Substitutions in a minibinder against a Kocuria carniphila response regulator

The target was a response regulator transcription factor from Kocuria carniphila, possibly a single domain of it, with the sequence: MHAQTHDLTIIGNVFQRLQAVRRSAGVPELTPREFDVLERLRQGLMNREIAEIFHITENTVEYHMKNLLQKLGARNRLEVIERASSLGI

The starting minibinder had 88 residues: SVSYEELKRKIRELIELFRQAEKTGILSLSLEGRIRKELVEALVRILTDPKLYREFVRDQGATPEQIAELRKKVEEQARYYRRYRRSQ

Structure prediction before any mutation:
Amino acid sequence: MHAQTHDLTIIGNVFQRLQAVRRSAGVPELTPREFDVLERLRQGLMNREIAEIFHITENTVEYHMKNLLQKLGARNRLEVIERASSLGI
Amino acid sequence: SVSYEELKRKIRELIELFRQAEKTGILSLSLEGRIRKELVEALVRILTDPKLYREFVRDQGATPEQIAELRKKVEEQARYYRRYRRSQ
């Protein structure tokens, strides 16, 4: 009999398999920074304000915004928010 | 308040639900989302409450490395559930 540590291993495996389901359904995978930017977009923050919060440049925020637009198939920040919501992000 | 044993039972029920869904081929995106959400909720409760955390570590025989990996995975999964990230 193995120790009870196999719950931890099973949990990790389940998460990997669940992520595979989202991937095969075409739900985009956002980076940690893209999630952070998305959260601030939902709060109504401007790019300058987001840059100040994360101590990065506005150009860097625009880079993450461009990636969000591409990954979510959105044309503007409002559509980013709407598409993310519809995908459960 | 919720006991560790209650959370452990919930986690095991979610794992079993996942296994049955995989076996039958009925693992939809909505079922995936539900399992993920509830599993993240239970683990966040365990990892953020000092009493539950100590019980979990003792019960699982978890090493610091295993806990660090679990925290990383839970954080990654929680990014899909904005409400839970804010409630921590």

The site centred on a helical stretch of the target, where hydrophobic L8, I11, F15, L18 and V21 lay among charged D7, R17 and R22, and extended to V27 in a loop and F35 in another helix. All structures and binding outcomes here are predictions, with no measurements behind them. Each trial made substitutions in the current lead, the best binder up to that point.

Trial 1 examined E to Q at position 22 with Q to I at position 66, and the result was a loss in predicted binding relative to the starting design. Binder E22, in helix 1, had formed a salt bridge with target R17, which neutral glutamine cannot make, and binder Q66, in helix 4, had rested against target L8. The variant could not be placed reliably, so its contacts were unknown.

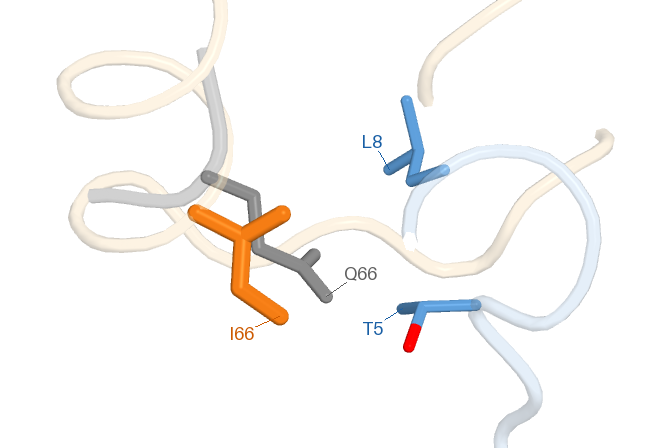
Q to I at position 66 near target T5 and L8, with the old side chain gray, the new one orange and target residues blue. These views use one predicted model apiece and draw its polar contacts as dashes; a bond that most other predictions lack is treated as absent in the text.

In trial 2 the binder was altered by L to Y at position 39 and Y to G at position 80, and its modelled grip loosened. Binder L39, in helix 2, had touched target F15. Binder Y80, in helix 4, had hydrogen-bonded to target Q19 and lain against R22 and F35. No dependable pose emerged, though crowding by the new tyrosine or removal of the old ring could have been responsible.

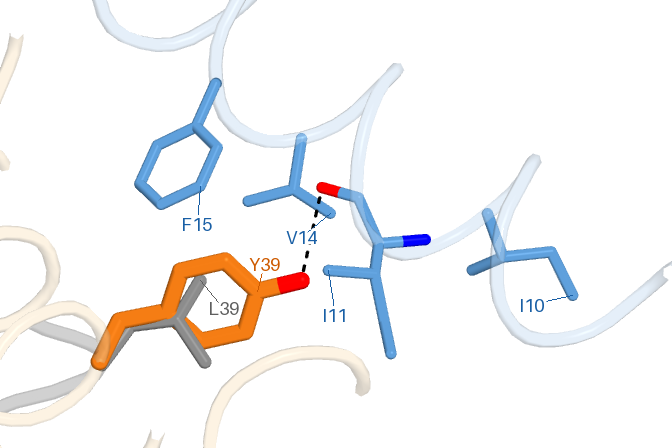
L to Y at position 39, with target I10, I11, V14 and F15.

In trial 3, R to N at position 36 with Q to N at position 77 was beneficial for predicted binding. Binder R36, in helix 2, had hydrogen-bonded to target Q19 and the L18 backbone but sat near the like charge of target R22, whereas N36 only grazed the surface. Binder N77, in helix 4, kept the contact with target F15 and added a hydrogen bond to R22, while binder Y80 left target Q19 and reached V27. Offering target R22 a polar partner in place of a repelling charge probably helped. This variant became the current lead.

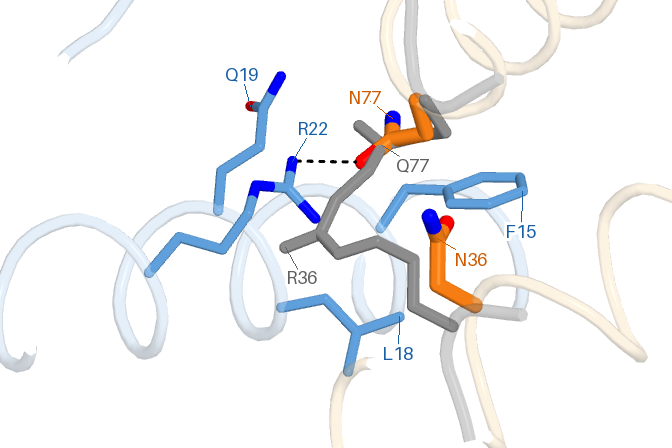
R to N at position 36 and Q to N at position 77, with target F15, L18, Q19 and R22.

Computed affinity following E to I at position 22 and N to D at position 36, in trial 4, turned out much lower. Isoleucine could not keep the salt bridge to target R17, and aspartate may have put a charge too near hydrophobic target F15 and L18. Without a trustworthy pose, both explanations remained tentative.

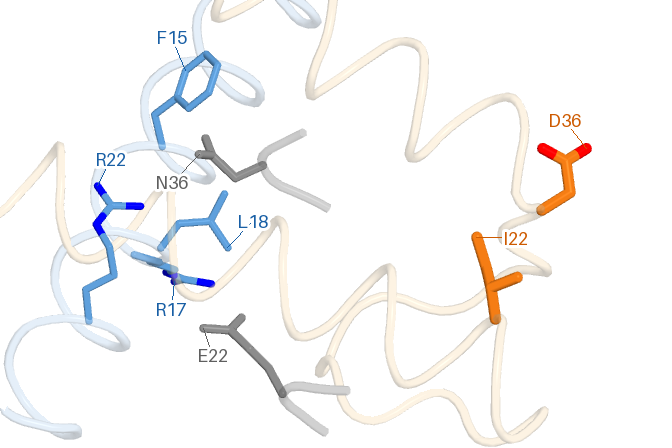
N to D at position 36 and E to I at position 22, overlaid on the earlier design's pose, with target F15, R17, L18 and R22.

The trial 5 variant, with E to K at position 22 and Y to L at position 80, was predicted to be a far weaker binder than the current lead. Binder K22, now sharing the charge of target R17, found no stable partner. Binder Y80 had touched target R22, V27, F35 and I89 and hydrogen-bonded to the L30 backbone, but the shorter leucine retained only F35.

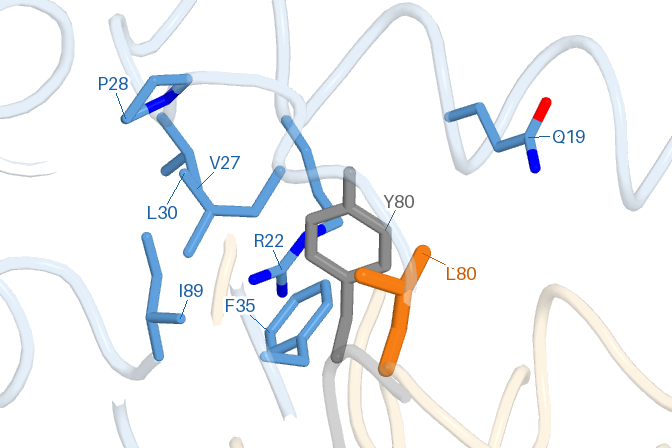
Y to L at position 80, with target R22, V27, L30, F35 and I89.

Trial 6 tested L to F at position 27 with Y to H at position 80, and the computed result was a loss in binding. Binder F27, in a loop, kept target V21 and added L18. Binder H80 held target R22 and F35 but gave up V27, I89 and the L30 hydrogen bond, and binder R85 left target F35. Those losses apparently outweighed any benefit from the phenylalanine.

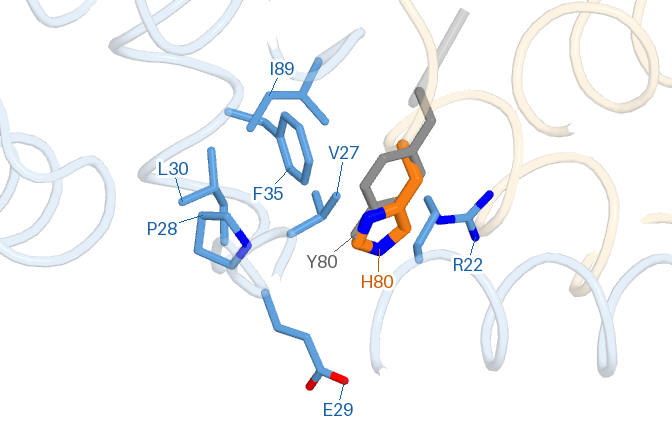
Y to H at position 80, with target R22, V27, L30, F35 and I89.

Trial 7 altered the binder by L to Y at position 27 and E to R at position 32, and its predicted grip loosened greatly. Binder Y27 lost the contact with target V21. Binder R32, in helix 2, still lay against target L18 and V21, but reversing the charge removed the salt bridge to R22. Binder L29 and I35 also lost contacts, suggesting a wider disturbance of that helix.

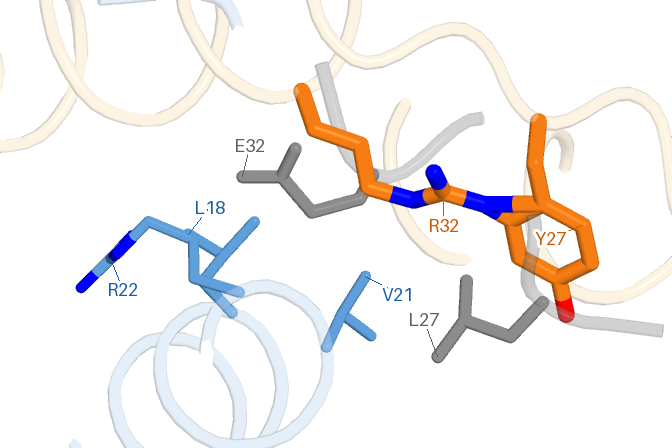
E to R at position 32 and L to Y at position 27, with target L18, V21 and R22.

For modelled binding, V to F at position 40 with G to S at position 61, in trial 8, was strongly detrimental. Binder V40, in helix 2, had sat against target F15, while binder G61, in a loop, had skimmed target Q4 and T5. The ring may have been too bulky, or the loop may have needed glycine's flexibility, but no reliable complex was available to tell.

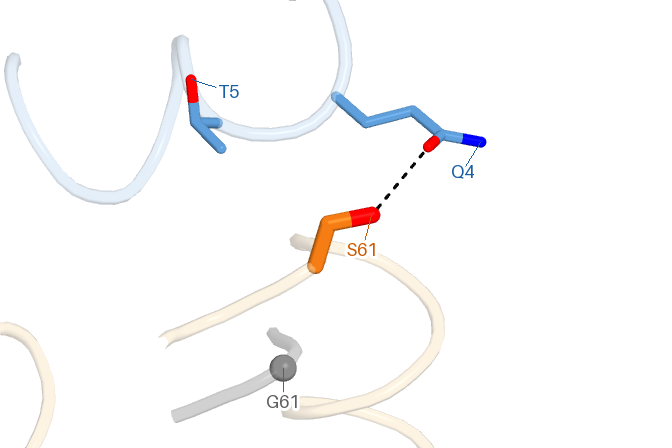
G to S at position 61, with target Q4 and T5.

After S to D at position 28 and G to H at position 33, in trial 9, predicted affinity turned out higher. Binder loop position 28 only brushed target V21 both before and after. Binder G33, in helix 2, had lacked a stable contact, whereas histidine reached the target's C-terminal end, hydrogen-bonding to the L87 backbone and resting on G88. That reach seemed the likelier cause, although neither substitution was tried alone. Both were carried into the current lead.

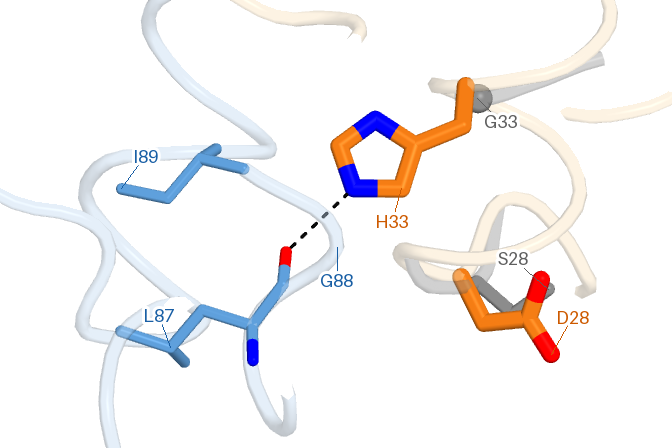
G to H at position 33 and S to D at position 28, with target L87, G88 and I89.

The trial 10 variant, with F to Q at position 18 and R to P at position 19, was about level with the current lead in computed binding. In helix 1, binder Q18 met target V14, R17 and L18 as phenylalanine had, and P19 gave up only a marginal contact with target I10. Proline often disrupts helices, but no net cost appeared here. Neither substitution was kept.

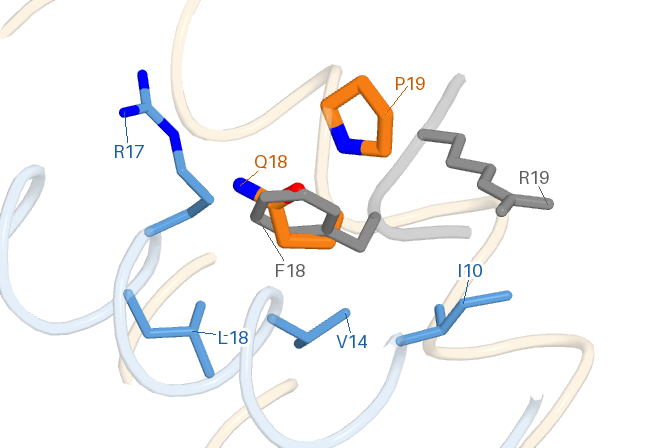
F to Q at position 18 and R to P at position 19, with target I10, V14, R17 and L18.

Trial 11 examined Y to W at position 80 with R to E at position 85, and the result was a large predicted loss in binding. Binder W80 kept target R22, V27 and F35 and added I89, but lacked the L30 hydrogen bond. Binder R85, in helix 5, had touched target F35, formed a salt bridge with E39 and hydrogen-bonded to the I89 backbone. Glutamate kept none of this, perhaps being repelled by target E39. Binder H33 also lost its contacts.

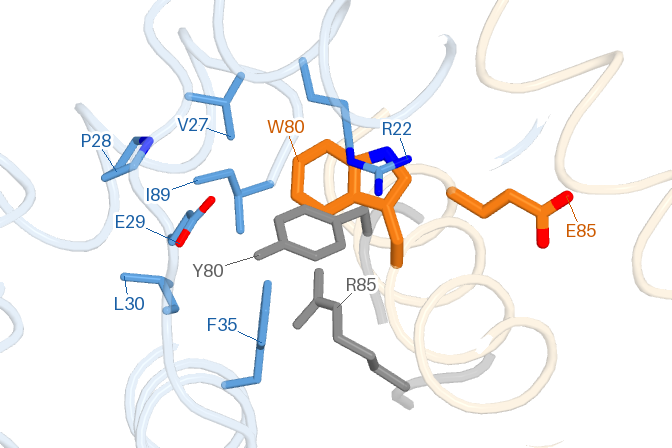
Y to W at position 80 and R to E at position 85, with target R22, V27, L30, F35 and I89.

In trial 12 the binder received F to Y at position 56 and L to I at position 70, and its modelled grip stayed much as it was. Both positions, in helices 3 and 4 respectively, remained against target L8, as might be expected of conservative substitutions. Binder I70 added target I11, while binder R85 slipped off target F35. The current lead was retained.

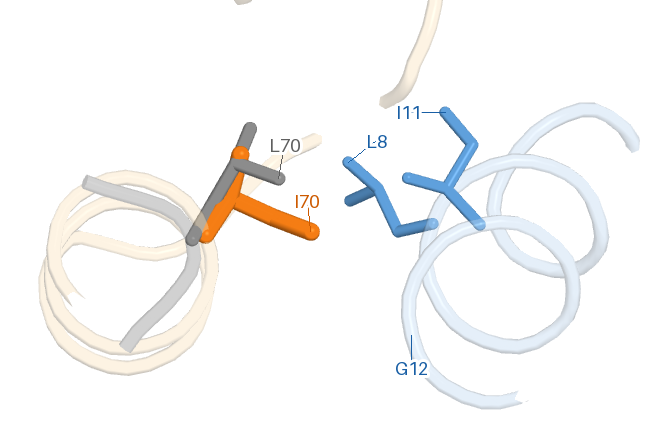
L to I at position 70, with target L8, I11 and G12.

In trial 13, Y to R at position 80 with Y to W at position 81 was detrimental to predicted binding. Binder R80 lost target V27, L30 and F35 and set a positive charge beside target R22, a likely source of repulsion. Binder loop position 81 went from grazing target G88 to having no lasting contact, and binder H33 let go of target L87 and G88.

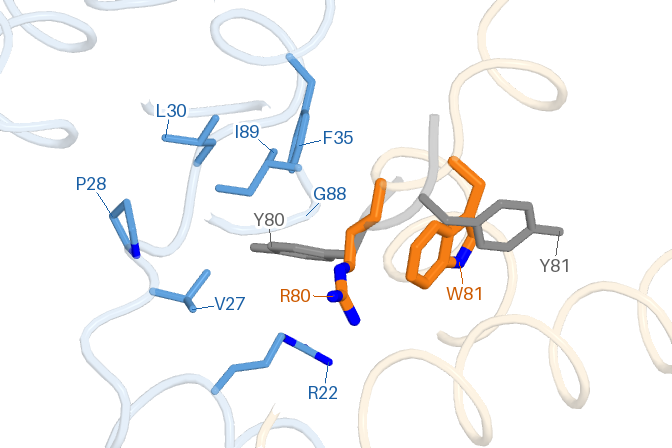
Y to R at position 80 and Y to W at position 81, with target R22, V27, L30, F35 and G88.

Expected affinity following N to E at position 36 and Y to H at position 80, in trial 14, came out far lower. Binder E36 formed a salt bridge with target R22, which asparagine had hardly reached, but binder H80 held none of the tyrosine's contacts. The new charge pair apparently could not make up for that loss.

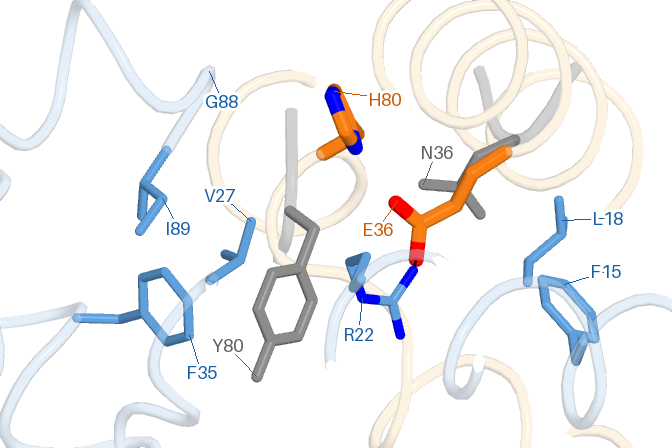
Y to H at position 80 and N to E at position 36, with target F15, L18, R22, V27 and F35.

The trial 15 variant, with Y to K at position 80 and R to K at position 86, was modelled as a much weaker binder than the current lead. Binder K80 rested only on target F35 and brought a like charge near R22, while binder H33 again detached. Binder position 86, in helix 5, stayed at the fringe of target E39, making position 80 the more plausible cause.

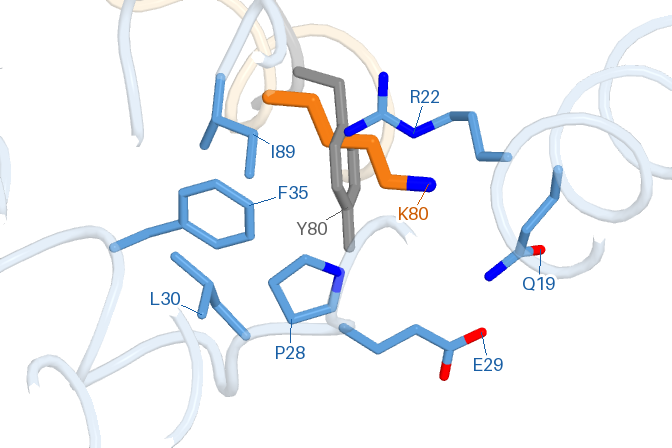
Y to K at position 80, with target R22, L30, F35 and I89.

Trial 16 tested L to Y at position 70 with Y to L at position 80, and the result was a steep drop in computed binding. Binder Y70 kept target L8 and added I11, while binder L80 kept target R22 and F35 but missed V27 and L30. Binder L29 and H33 both lost their links to target L87, so the effects seemed to spread beyond the substituted positions.

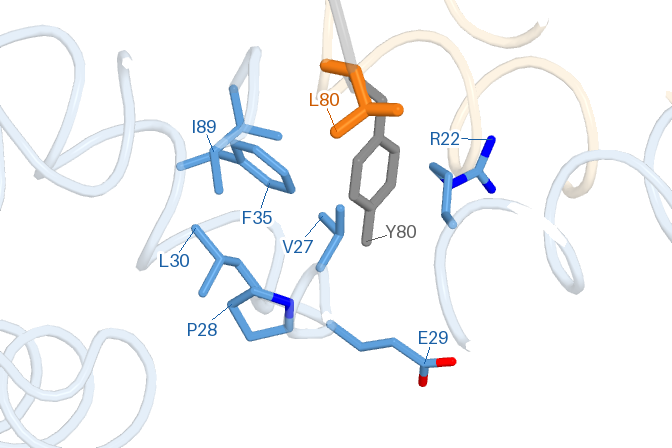
Y to L at position 80, with target R22, V27, L30 and F35.

Trial 17 altered the binder by L to M at position 29 and E to L at position 32, and its predicted hold weakened. Binder L29, in helix 2, had nestled among target R22, A25, V27 and L87, a patch that methionine scarcely touched. Binder L32 stayed against target L18, V21 and R22 without the salt bridge. Branched leucine may have fitted position 29 better than flexible methionine, though the two effects were not separated.

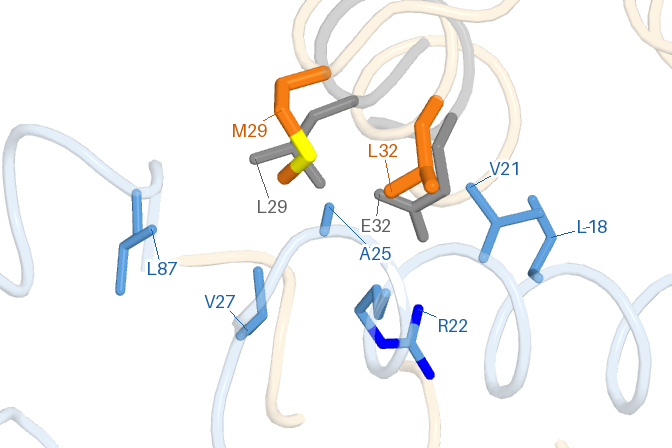
E to L at position 32 and L to M at position 29, with target L18, V21, R22, A25, V27 and L87.

For predicted binding, E to A at position 32 with K to M at position 73, in trial 18, was beneficial. Binder A32 kept only target V21, giving up L18 and the R22 salt bridge, and binder M73, in helix 4, lay on target G12 as lysine had. Binder H33 gained contact with target R22 and binder R82 formed a salt bridge with target E39, while binder Y80 lost its hydrogen bond to target L30. The contacts did not clearly explain the gain, though alanine may have made room around target R22, and uncharged methionine may have suited the bare glycine surface. Both substitutions were kept.

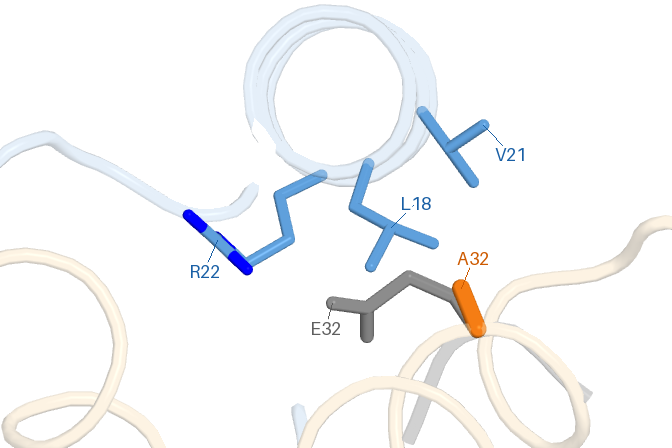
E to A at position 32, with target L18, V21 and R22.

The trial 18 variant was the best overall and was predicted to bind far better than the start. It carried D28, A32, H33, N36, M73 and N77, giving the sequence: SVSYEELKRKIRELIELFRQAEKTGILDLSLAHRINKELVEALVRILTDPKLYREFVRDQGATPEQIAELRKMVEENARYYRRYRRSQ

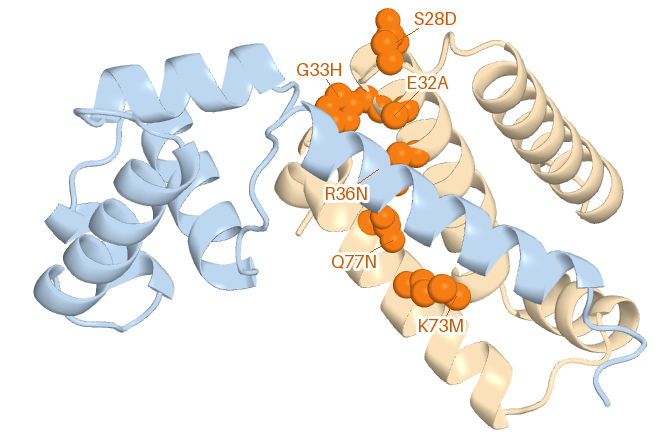
The whole final complex, with the target pale blue, the binder pale orange and side chains that differ from the start as orange spheres.

The predictions favored a hydrophobic binder core, with F56 and L70 on target L8, and L39, V40, L43 and V74 on target F15. Conservative substitutions near target L8 were tolerated, whereas variants with aromatic residues at binder position 39 or 40 fared worse. Complementary charges bordered this core, with binder R12 facing target D7, binder E22 facing target R17, and binder R82 and R85 facing target E39.

Around target R22, the predictions favored uncharged binder side chains: leucine at 29, alanine at 32, histidine at 33, asparagine at 36 and 77, and tyrosine at 80. A salt bridge to that arginine was neither necessary nor sufficient, and positive charge at binder positions 32, 36 or 80 appeared best avoided. Since substitutions always came in pairs, these preferences remained inferences. The most consistent was to keep binder Y80, as every variant replacing it lost predicted affinity. Its hydrogen bond was absent from the best design, so the fit of its ring among target R22, V27 and F35 probably mattered more.